The target was the aldehyde-activating protein from Erythrobacteraceae.

Target sequence: MSYRSTCHCGTISATVSGDLPAEAMTCNCSICRRKGTVLHFVSSDEAALDAPTDKLGDYTFNKDAIHHHFCMVCGCTPFATGTDPQGNEMVAVNLRCVPECDLDQLKLTTVDGASF

Starting nanobody binder: QVQLQESGGGLVQAGGSLRLSCAASGSTSGIFMMGWYRQAPGKEREFVAGIFFFGGTKYADSVKGRFTISRDNDTVYLQMNSLKPEDTAVYYCAAGRKGGGFDEGSFQYWGQGTQVTVSS

Structure prediction before any mutation:
């Protein structure tokens, strides 16, 4: 089983191994509250990213380890990427960009990230 | 394979403090969230506190303001202040490689637990 998170125009996407998740995270940090992202984290070996480098936006702020990606054509945010302290890559999948995901049935956890 | 070892439990009087530690060993790369659960006799195991690799935290309402979760590499800590008899429980450390929250199913690795007893 797999599912895809895609921007509206289809230019950037992530294909994720496994079943649709039943839970997701929201964060109260300044960028997440503006974007309204609904995130599910997987290791990078479970996600295949298809994003032309000249169409993949990349926003970071502060010294955090998270790259907030966006489609430079349509502006949607299907995924973000990050690294743990040991250098292992992981993918935050924005479930708002997964058409088959029923957002109303997700169990949401809000984490406190306001100090970032 | 990841092993989690809790320490720091014990007996303390109400109003006192304890600091729990949980050390992760083995194949610890890719662990991006850790947390604490507790189980009192005759009750279901409940979430206490969790932390993501980027430092984002969540607390159960019953401990908010009294407990602080923190992380230093592969070790997670729970500072427990102003302890009450209802905090008496076995405290379990947990770690996960995938998920979007701190449900029990989001954690793939669990410690054996450490007893915290708060006397009145």
């Amino acid at each position: 089983m797999s599912y895809r998170s895609t921007c509206h125009c289809g230019t950037i996407s992530a294909t994720v191994s496994g079943d649709l998740p039943a839970e997701a995270m929201t964060c109260n940090c300044s960028i997440c509250r503006r974007k309204g992202t609904v995130l599910h984290f997987v290791s990078s070996d479970e996600a295949a990213l298809d994003a032309p480098t000249d169409k993949l936006g990349d926003y970071t702020f502060n010294k955090d380890a998270i790259h907030h990606h966006f489609c430079m054509v349509c502006g949607c945010t299907p995924f973000a990427t990050g690294t743990d302290p040991q250098g292992n890559e992981m993918v935050a999948v924005n479930l708002r960009c997964v058409p088959e995901c029923d957002l109303d049935q997700l169990k949401l956890t809000t984490v406190d990230g306001a100090s970032f | 394979q990841v092993q989690l070892q809790e320490s720091g439990g014990g007996l303390v009087q109400a109003g006192g403090s304890l600091r729990l530690s949980c050390a992760a060993s083995g194949s610890t790369s890719g662990i991006f969230m850790m947390g604490w659960y507790r189980q009192a006799p005759g009750k279901e195991r409940e979430f206490v506190a969790g932390i993501f690799f980027f430092g984002g935290t969540k607390y159960a309402d019953s401990v908010k303001g009294r407990f602080t979760i923190s992380r230093d590499n592969d070790t997670v800590y729970l500072q427990m202040n102003s302890l009450k008899p209802e905090d008496t429980a076995v405290y379990y450390c947990a770690a996960g490689r995938k998920g979007g929250g701190f449900d029990e199913g989001s954690f793939q690795y669990w410690g054996q637990g450490t007893q915290v007893t708060v006397s009145s």

All structures and binding effects described here were computed rather than measured.

## Trial 1: Gly30Leu + Thr57Ser

Binder residues Gly30, in the CDR1 loop, and Thr57, in CDR2, had no assignable partners because the starting design lacked a reliable pose. The substitutions left the predicted hold on the target looser. The variant could not be placed either, so contacts offered no explanation, and the starting design remained the parent sequence.

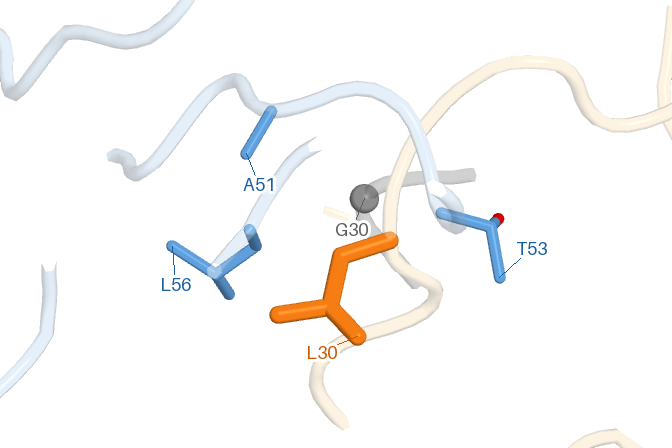
Gly30Leu is shown near target Ala51, Thr53 and Leu56, with the old binder overlaid on the new pose (old side chain gray, new orange, target blue). These views use one predicted model apiece and draw its polar contacts as dashes; only those that persist from model to model count as bonds in the text.

## Trial 2: Gly55Lys + Lys98Thr

This pair added a positive charge to CDR2 and removed one from CDR3, at positions with no established contacts. The prediction was reduced binding. The pose stayed uncertain, as did the cause.

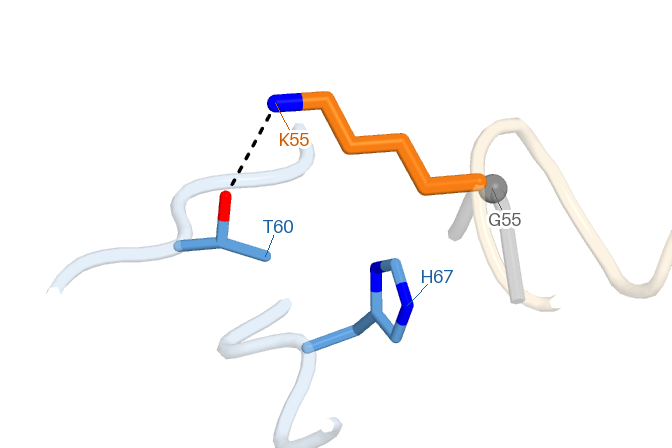
Gly55Lys is shown near target Thr60 and His67, with the old binder overlaid on the new pose.

## Trial 3: Met33Ile + Lys98Ser

The binder's Met33 (CDR1) and Lys98 (CDR3) likewise had no known partners. According to the structural model, replacing them increased binding, and the variant became the parent sequence. In the pose that emerged, Ser98 grazed target Glu23, while Ile33 made no consistent contact. A shorter residue at 98 may have let CDR3 settle, although neither substitution was tested alone.

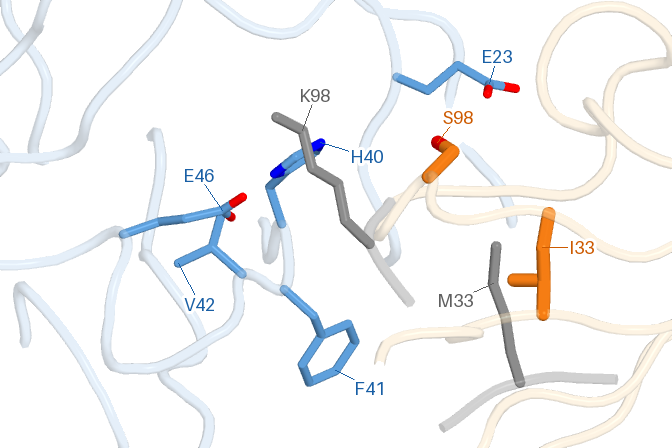
Met33Ile and Lys98Ser are shown with target Glu23, His40, Phe41 and Val42.

## Trial 4: Phe32Leu + Arg97Lys + Asp103Leu

In CDR1, Phe32 rested against target Phe41, Val42 and Ser43. In CDR3, Arg97 had no steady partner, and Asp103 formed a salt bridge with target Lys107 but lay near the like-charged Glu23. With these substitutions, predicted affinity climbed, and all three were carried forward.

Leu32 met target Phe41, Val42 and Met90, and Lys97 brushed Ser43. Leu103 retained the packing against target Glu23 and Lys107 and the backbone hydrogen bond to Glu23. Binder Phe102 gained its own backbone bond to that glutamate, and Ser98 settled against target Val42. Relief of charge repulsion may have outweighed the lost salt bridge, but the individual effects were inseparable.

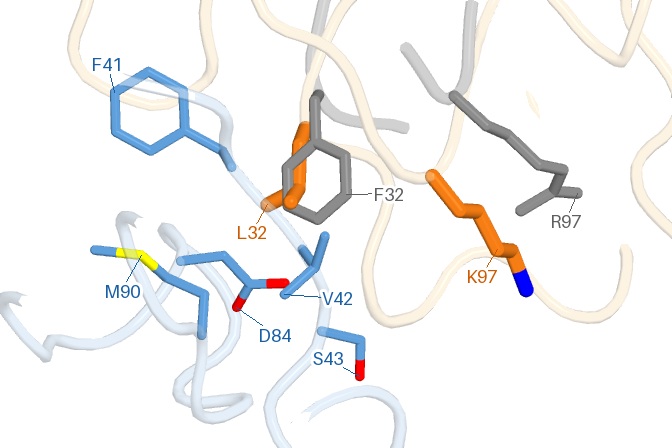
Phe32Leu and Arg97Lys are shown with target Phe41, Val42, Ser43 and Met90.

## Trial 5: Phe54Met + Gly55Ser + Gly100Ala

Phe54 of CDR2 lay against target Met25, Phe41, Val111 and Phe116, while Gly55 had no regular partner. Gly100 of CDR3 shared a backbone hydrogen bond with target Met25. The substitutions left the modelled hold far looser, with no reliable pose, and were discarded. Losing the ring or crowding the paired backbones could have been responsible.

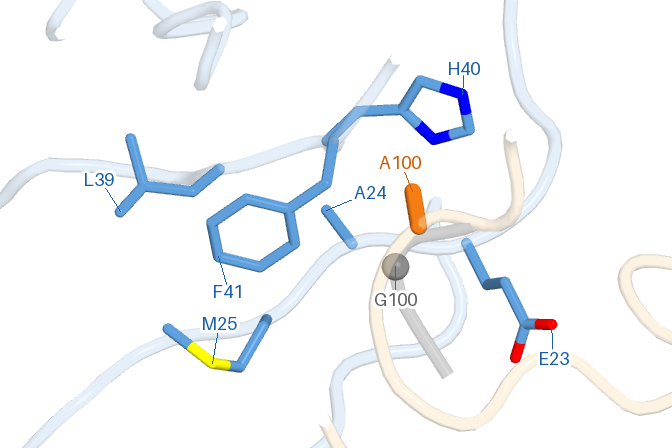
Gly100Ala is overlaid on the parent's pose beside target Ala24, Met25 and His40.

## Trial 6: Ser29Gln + Gly100Tyr

Ser29 of CDR1 skimmed target Asn88, and Gly100 bonded to target Met25. The prediction was sharply reduced binding, without a defined complex. A tyrosine ring probably found no room where the two main chains met.

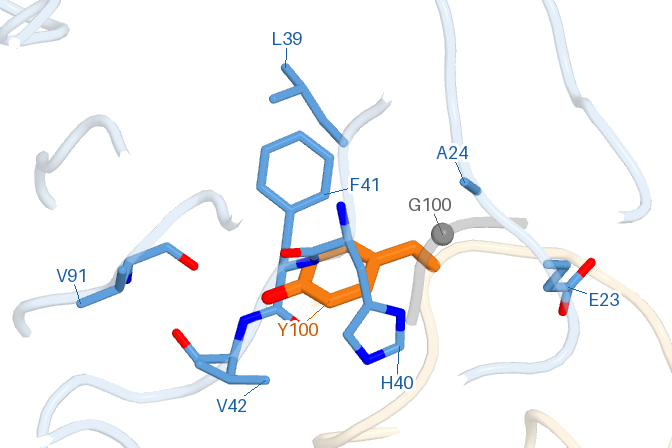
Gly100Tyr is overlaid on the parent's pose beside target Ala24, His40 and Phe41.

## Trial 7: Ser29Asp + Phe54Ile

Ser29 lay lightly against target Asn88, while Phe54 covered the target's hydrophobic patch around Met25 and Phe41. According to the model, the pair greatly decreased binding, and the pose became uncertain. Branched isoleucine may have been a poor replacement for a flat ring, though the added charge could also have mattered.

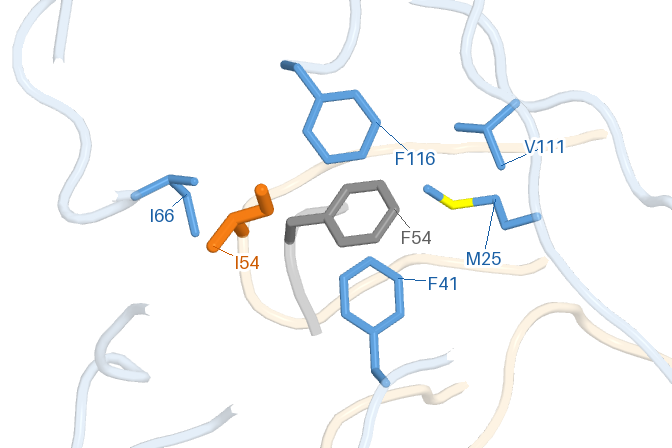
Phe54Ile is shown with target Met25, Phe41, Val111 and Phe116.

## Trial 8: Phe52Leu + Phe102Trp

Phe52 of CDR2 contacted target Met25, Phe41, Thr109 and Val111, and the backbone of Phe102 bonded to target Glu23. Where these substitutions were made, predicted affinity fell steeply. No dependable pose remained, perhaps because leucine underfilled the patch or tryptophan crowded CDR3.

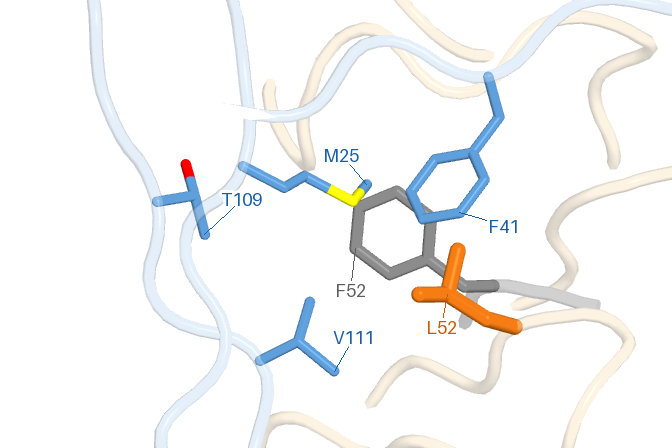
Phe52Leu is shown with target Met25, Phe41, Thr109 and Val111.

## Trial 9: Thr57Ile + Phe102Pro

Thr57 just reached target Val111, and Phe102 held target Glu23 through its backbone. The pair left the predicted hold much looser and the binder's placement unresolved. Proline lacks an amide hydrogen and restricts the backbone, so it plausibly disrupted the bond to Glu23.

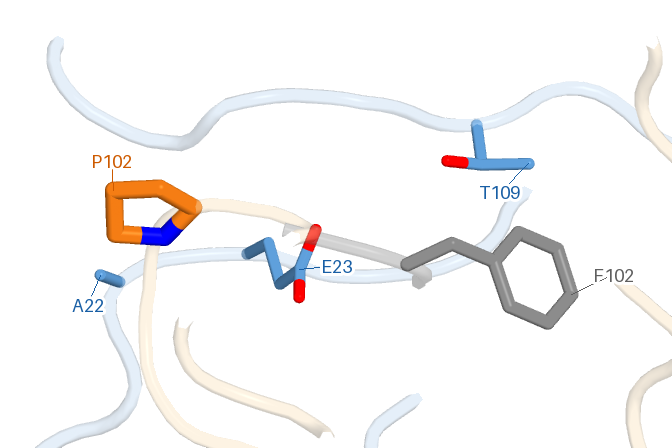
Phe102Pro is overlaid on the parent's pose beside target Ala22, Glu23 and Thr109.

## Trial 10: Gly56Ala + Thr57Ile + Gly99Thr

In CDR2, Gly56 grazed target Val111 and Phe116, and Thr57 grazed Val111. Gly99 of CDR3 hydrogen-bonded to the backbone of target Phe41. The prediction was greatly reduced binding.

Thr99 kept that bond and Ala56 pressed against target Val111, but Ile57 had no stable contact. Elsewhere, binder Leu32, Phe52 and Lys58 lost their packing with target Met90, Phe41 and Thr109, respectively. The added bulk seemed to have shifted the loops, so that a local gain cost contacts across the interface.

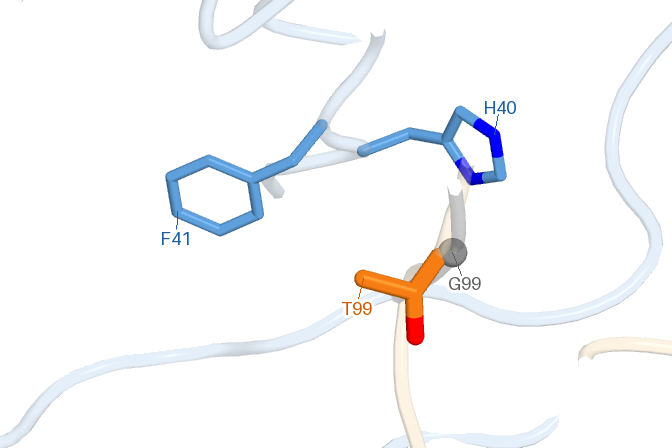
Gly99Thr is shown with target His40 and Phe41.

## Trial 11: Gly30Lys + Gly99Val + Gly101Arg

Gly30 brushed target Asp84 and Asn88, Gly99 bonded to target Phe41, and Gly101 skimmed target Glu23 and Thr109. According to the model, binding decreased severely, and no clear pose survived. The strain of placing large side chains in glycine-rich loops probably exceeded any attraction to the nearby acids.

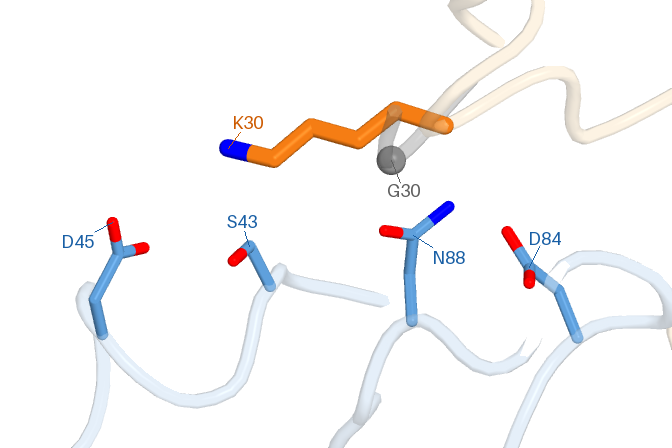
Gly30Lys is shown with target Ser43, Asp45, Asp84 and Asn88.

## Trial 12: Phe52Trp + Leu103Phe

Phe52 occupied the hydrophobic patch, and Leu103 lay against target Glu23 and Lys107. With both enlarged, predicted affinity dropped sharply and the pose became unreliable. Together with trial 8, this suggested a size preference at 52, although each trial included a second change.

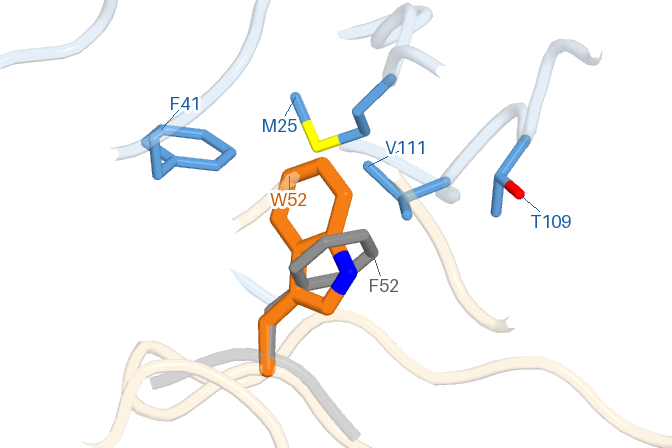
Phe52Trp is overlaid on the parent's pose beside target Met25, Phe41 and Val111.

## Trial 13: Leu32Ile + Phe53Asp + Ser98Asn

Leu32 and CDR2's Phe53 shared target Phe41 and Met90. Phe53 also touched target Asp84, while Leu32 and Ser98 met target Val42. The substitutions left the computed hold far looser, with no settled pose. Aspartate at 53 likely sacrificed nonpolar packing and repelled Asp84, though the other changes may have contributed.

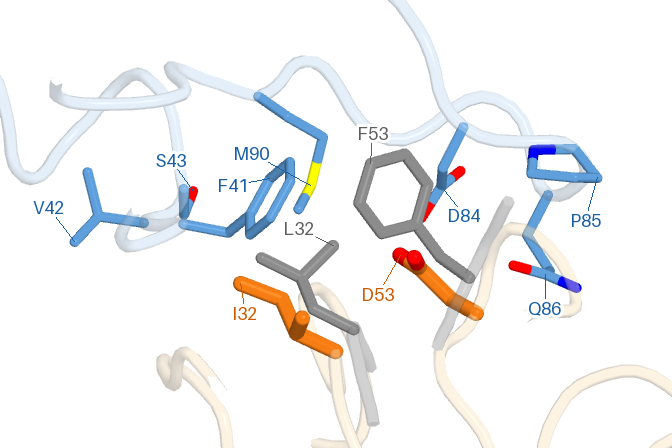
Leu32Ile and Phe53Asp are shown with target Phe41, Val42, Asp84 and Met90.

## Trial 14: Gly100Asp + Gly101Arg

Gly100 paired with the backbone of target Met25, and Gly101 lightly touched target Glu23 and Thr109. The prediction was much weaker binding, without a trustworthy pose. Two charged side chains were probably hard to accommodate so close to the target's strands.

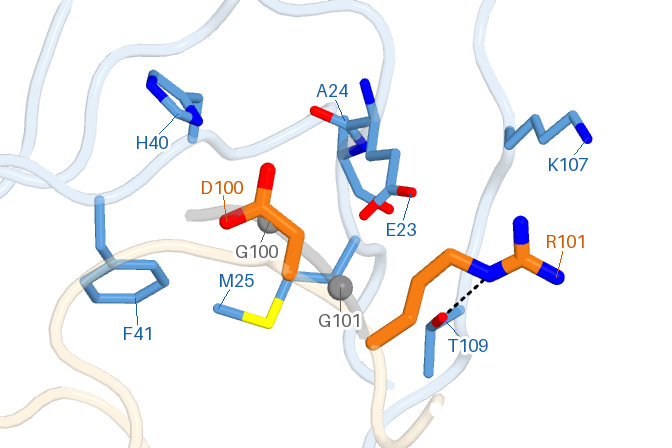
Gly100Asp and Gly101Arg are shown with target Glu23, Met25 and Thr109.

## Trial 15: Gly56Thr + Gly101His

Both glycines made only glancing contacts, Gly56 with target Val111 and Phe116, and Gly101 with target Glu23 and Thr109. According to the model, replacing them strongly decreased binding and left the complex undefined. Such light contacts did not explain the loss; the loops may have needed backbone angles that favor glycine.

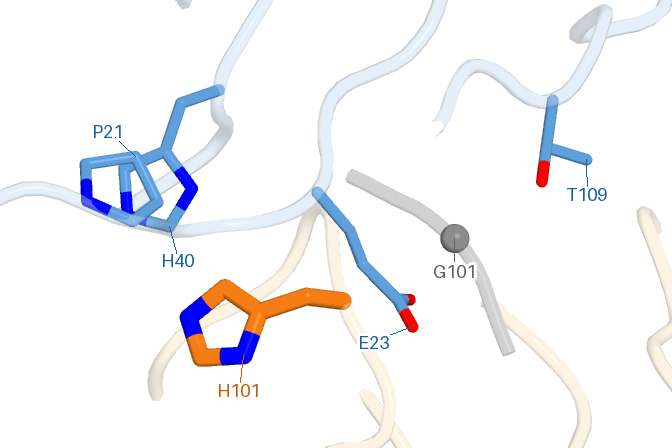
Gly101His is shown with target Pro21, Glu23, His40 and Thr109.

## Trial 16: Ile31Met + Phe54Tyr

Ile31 of CDR1 grazed target Asp84, and Phe54 sat on the hydrophobic patch. Where this pair was introduced, predicted affinity fell heavily and the pose lost definition. Tyrosine's hydroxyl may have been costly to bury among nonpolar residues, though an effect of Met31 could not be excluded.

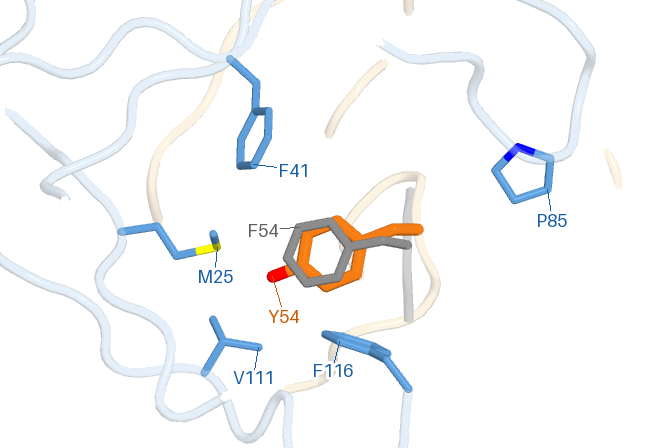
Phe54Tyr is shown with target Met25, Phe41, Val111 and Phe116.

## Trial 17: Gly100Asp + Gly101Phe

These CDR3 glycines ran alongside target Met25, Glu23 and Thr109. Their replacement left the predicted hold far looser and the binder without a clear position. The resemblance to trial 14 suggested that the trouble lay in the shared aspartate or in bulk at 101, whatever its charge.

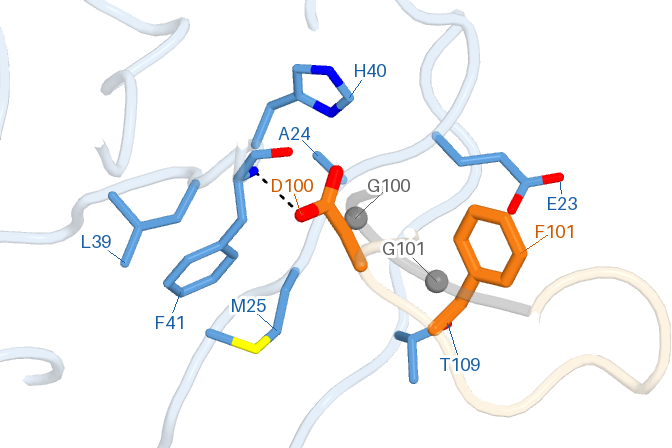
Gly100Asp and Gly101Phe are shown with target Glu23, Met25 and Thr109.

## Trial 18: Gly30Asn + Gly100Ile

Gly30 skirted target Asp84 and Asn88, and Gly100 bonded to target Met25. The prediction was a large reduction in binding, with no secure pose. Small, aromatic, acidic and branched residues at 100 had now fared alike, always alongside other changes, suggesting that there was room only for glycine.

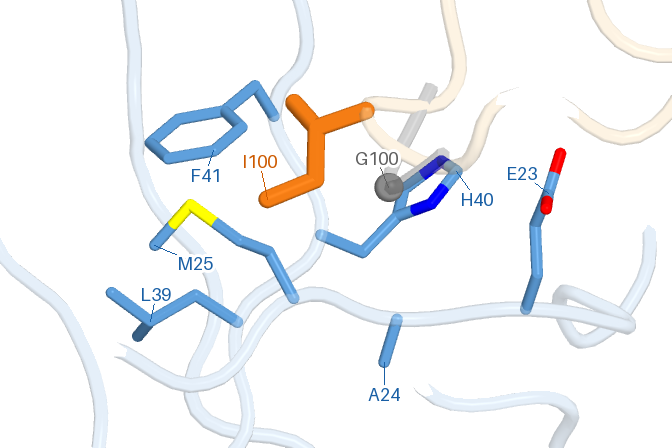
Gly100Ile is overlaid on the parent's pose beside target Ala24, Met25 and His40.

## Trial 19: Lys58Asn + Phe107Met

In the parent sequence, still that of trial 4, Lys58 of CDR2 leaned on target Thr109, and the binder's Phe107, in CDR3, had no lasting target contact. According to the model, the pair increased binding, and it was kept. Asn58 preserved the packing and added a hydrogen bond to the backbone of target Thr110, while Met107 still lacked a steady partner. A short amide suited to the target's strand was a plausible reason, though it was not tested alone.

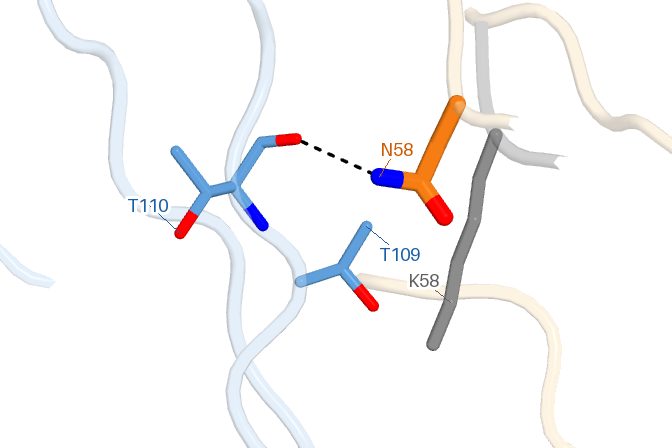
Lys58Asn is shown with target Thr109 and Thr110.

## What the predictions favored

The best design, predicted to bind far better than the start, combined the substitutions of trials 3, 4 and 19.

Final sequence: QVQLQESGGGLVQAGGSLRLSCAASGSTSGILIMGWYRQAPGKEREFVAGIFFFGGTNYADSVKGRFTISRDNDTVYLQMNSLKPEDTAVYYCAAGKSGGGFLEGSMQYWGQGTQVTVSS

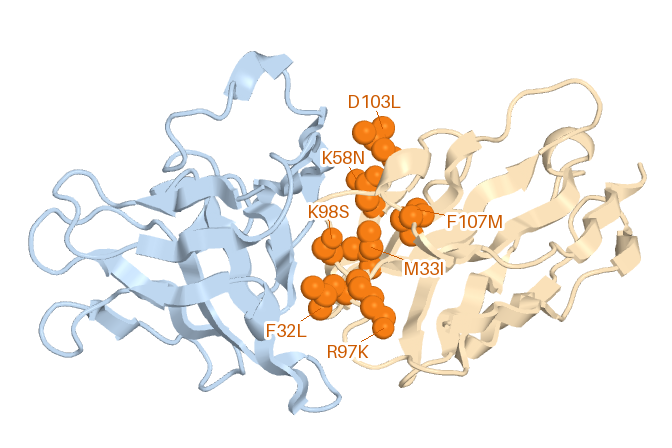
The final complex is shown with the target pale blue, the binder pale orange and side chains that differ from the start as orange spheres.

The predictions favored a binder that covered the target's nonpolar Met25, Phe41, Met90 and Val111 with phenylalanines at 52, 53 and 54 and leucine at 32. They also favored glycines at 99 to 101, with the first two bonding to the backbones of target Phe41 and Met25, and a small serine at 98. Target Glu23 was best met by hydrogen bonds from Ser106 and the backbones of Phe102 and an uncharged Leu103. Binder Asn58 and framework Asp74 supplied further hydrogen bonds, to target Thr110 and Gln86 respectively.

Because substitutions always came in groups, each preference remained an inference. The changes to avoid appeared to be resizing or adding polarity to the CDR2 rings, putting side chains on the interface glycines, placing proline at 102, and setting an acid beside target Glu23 or Asp84.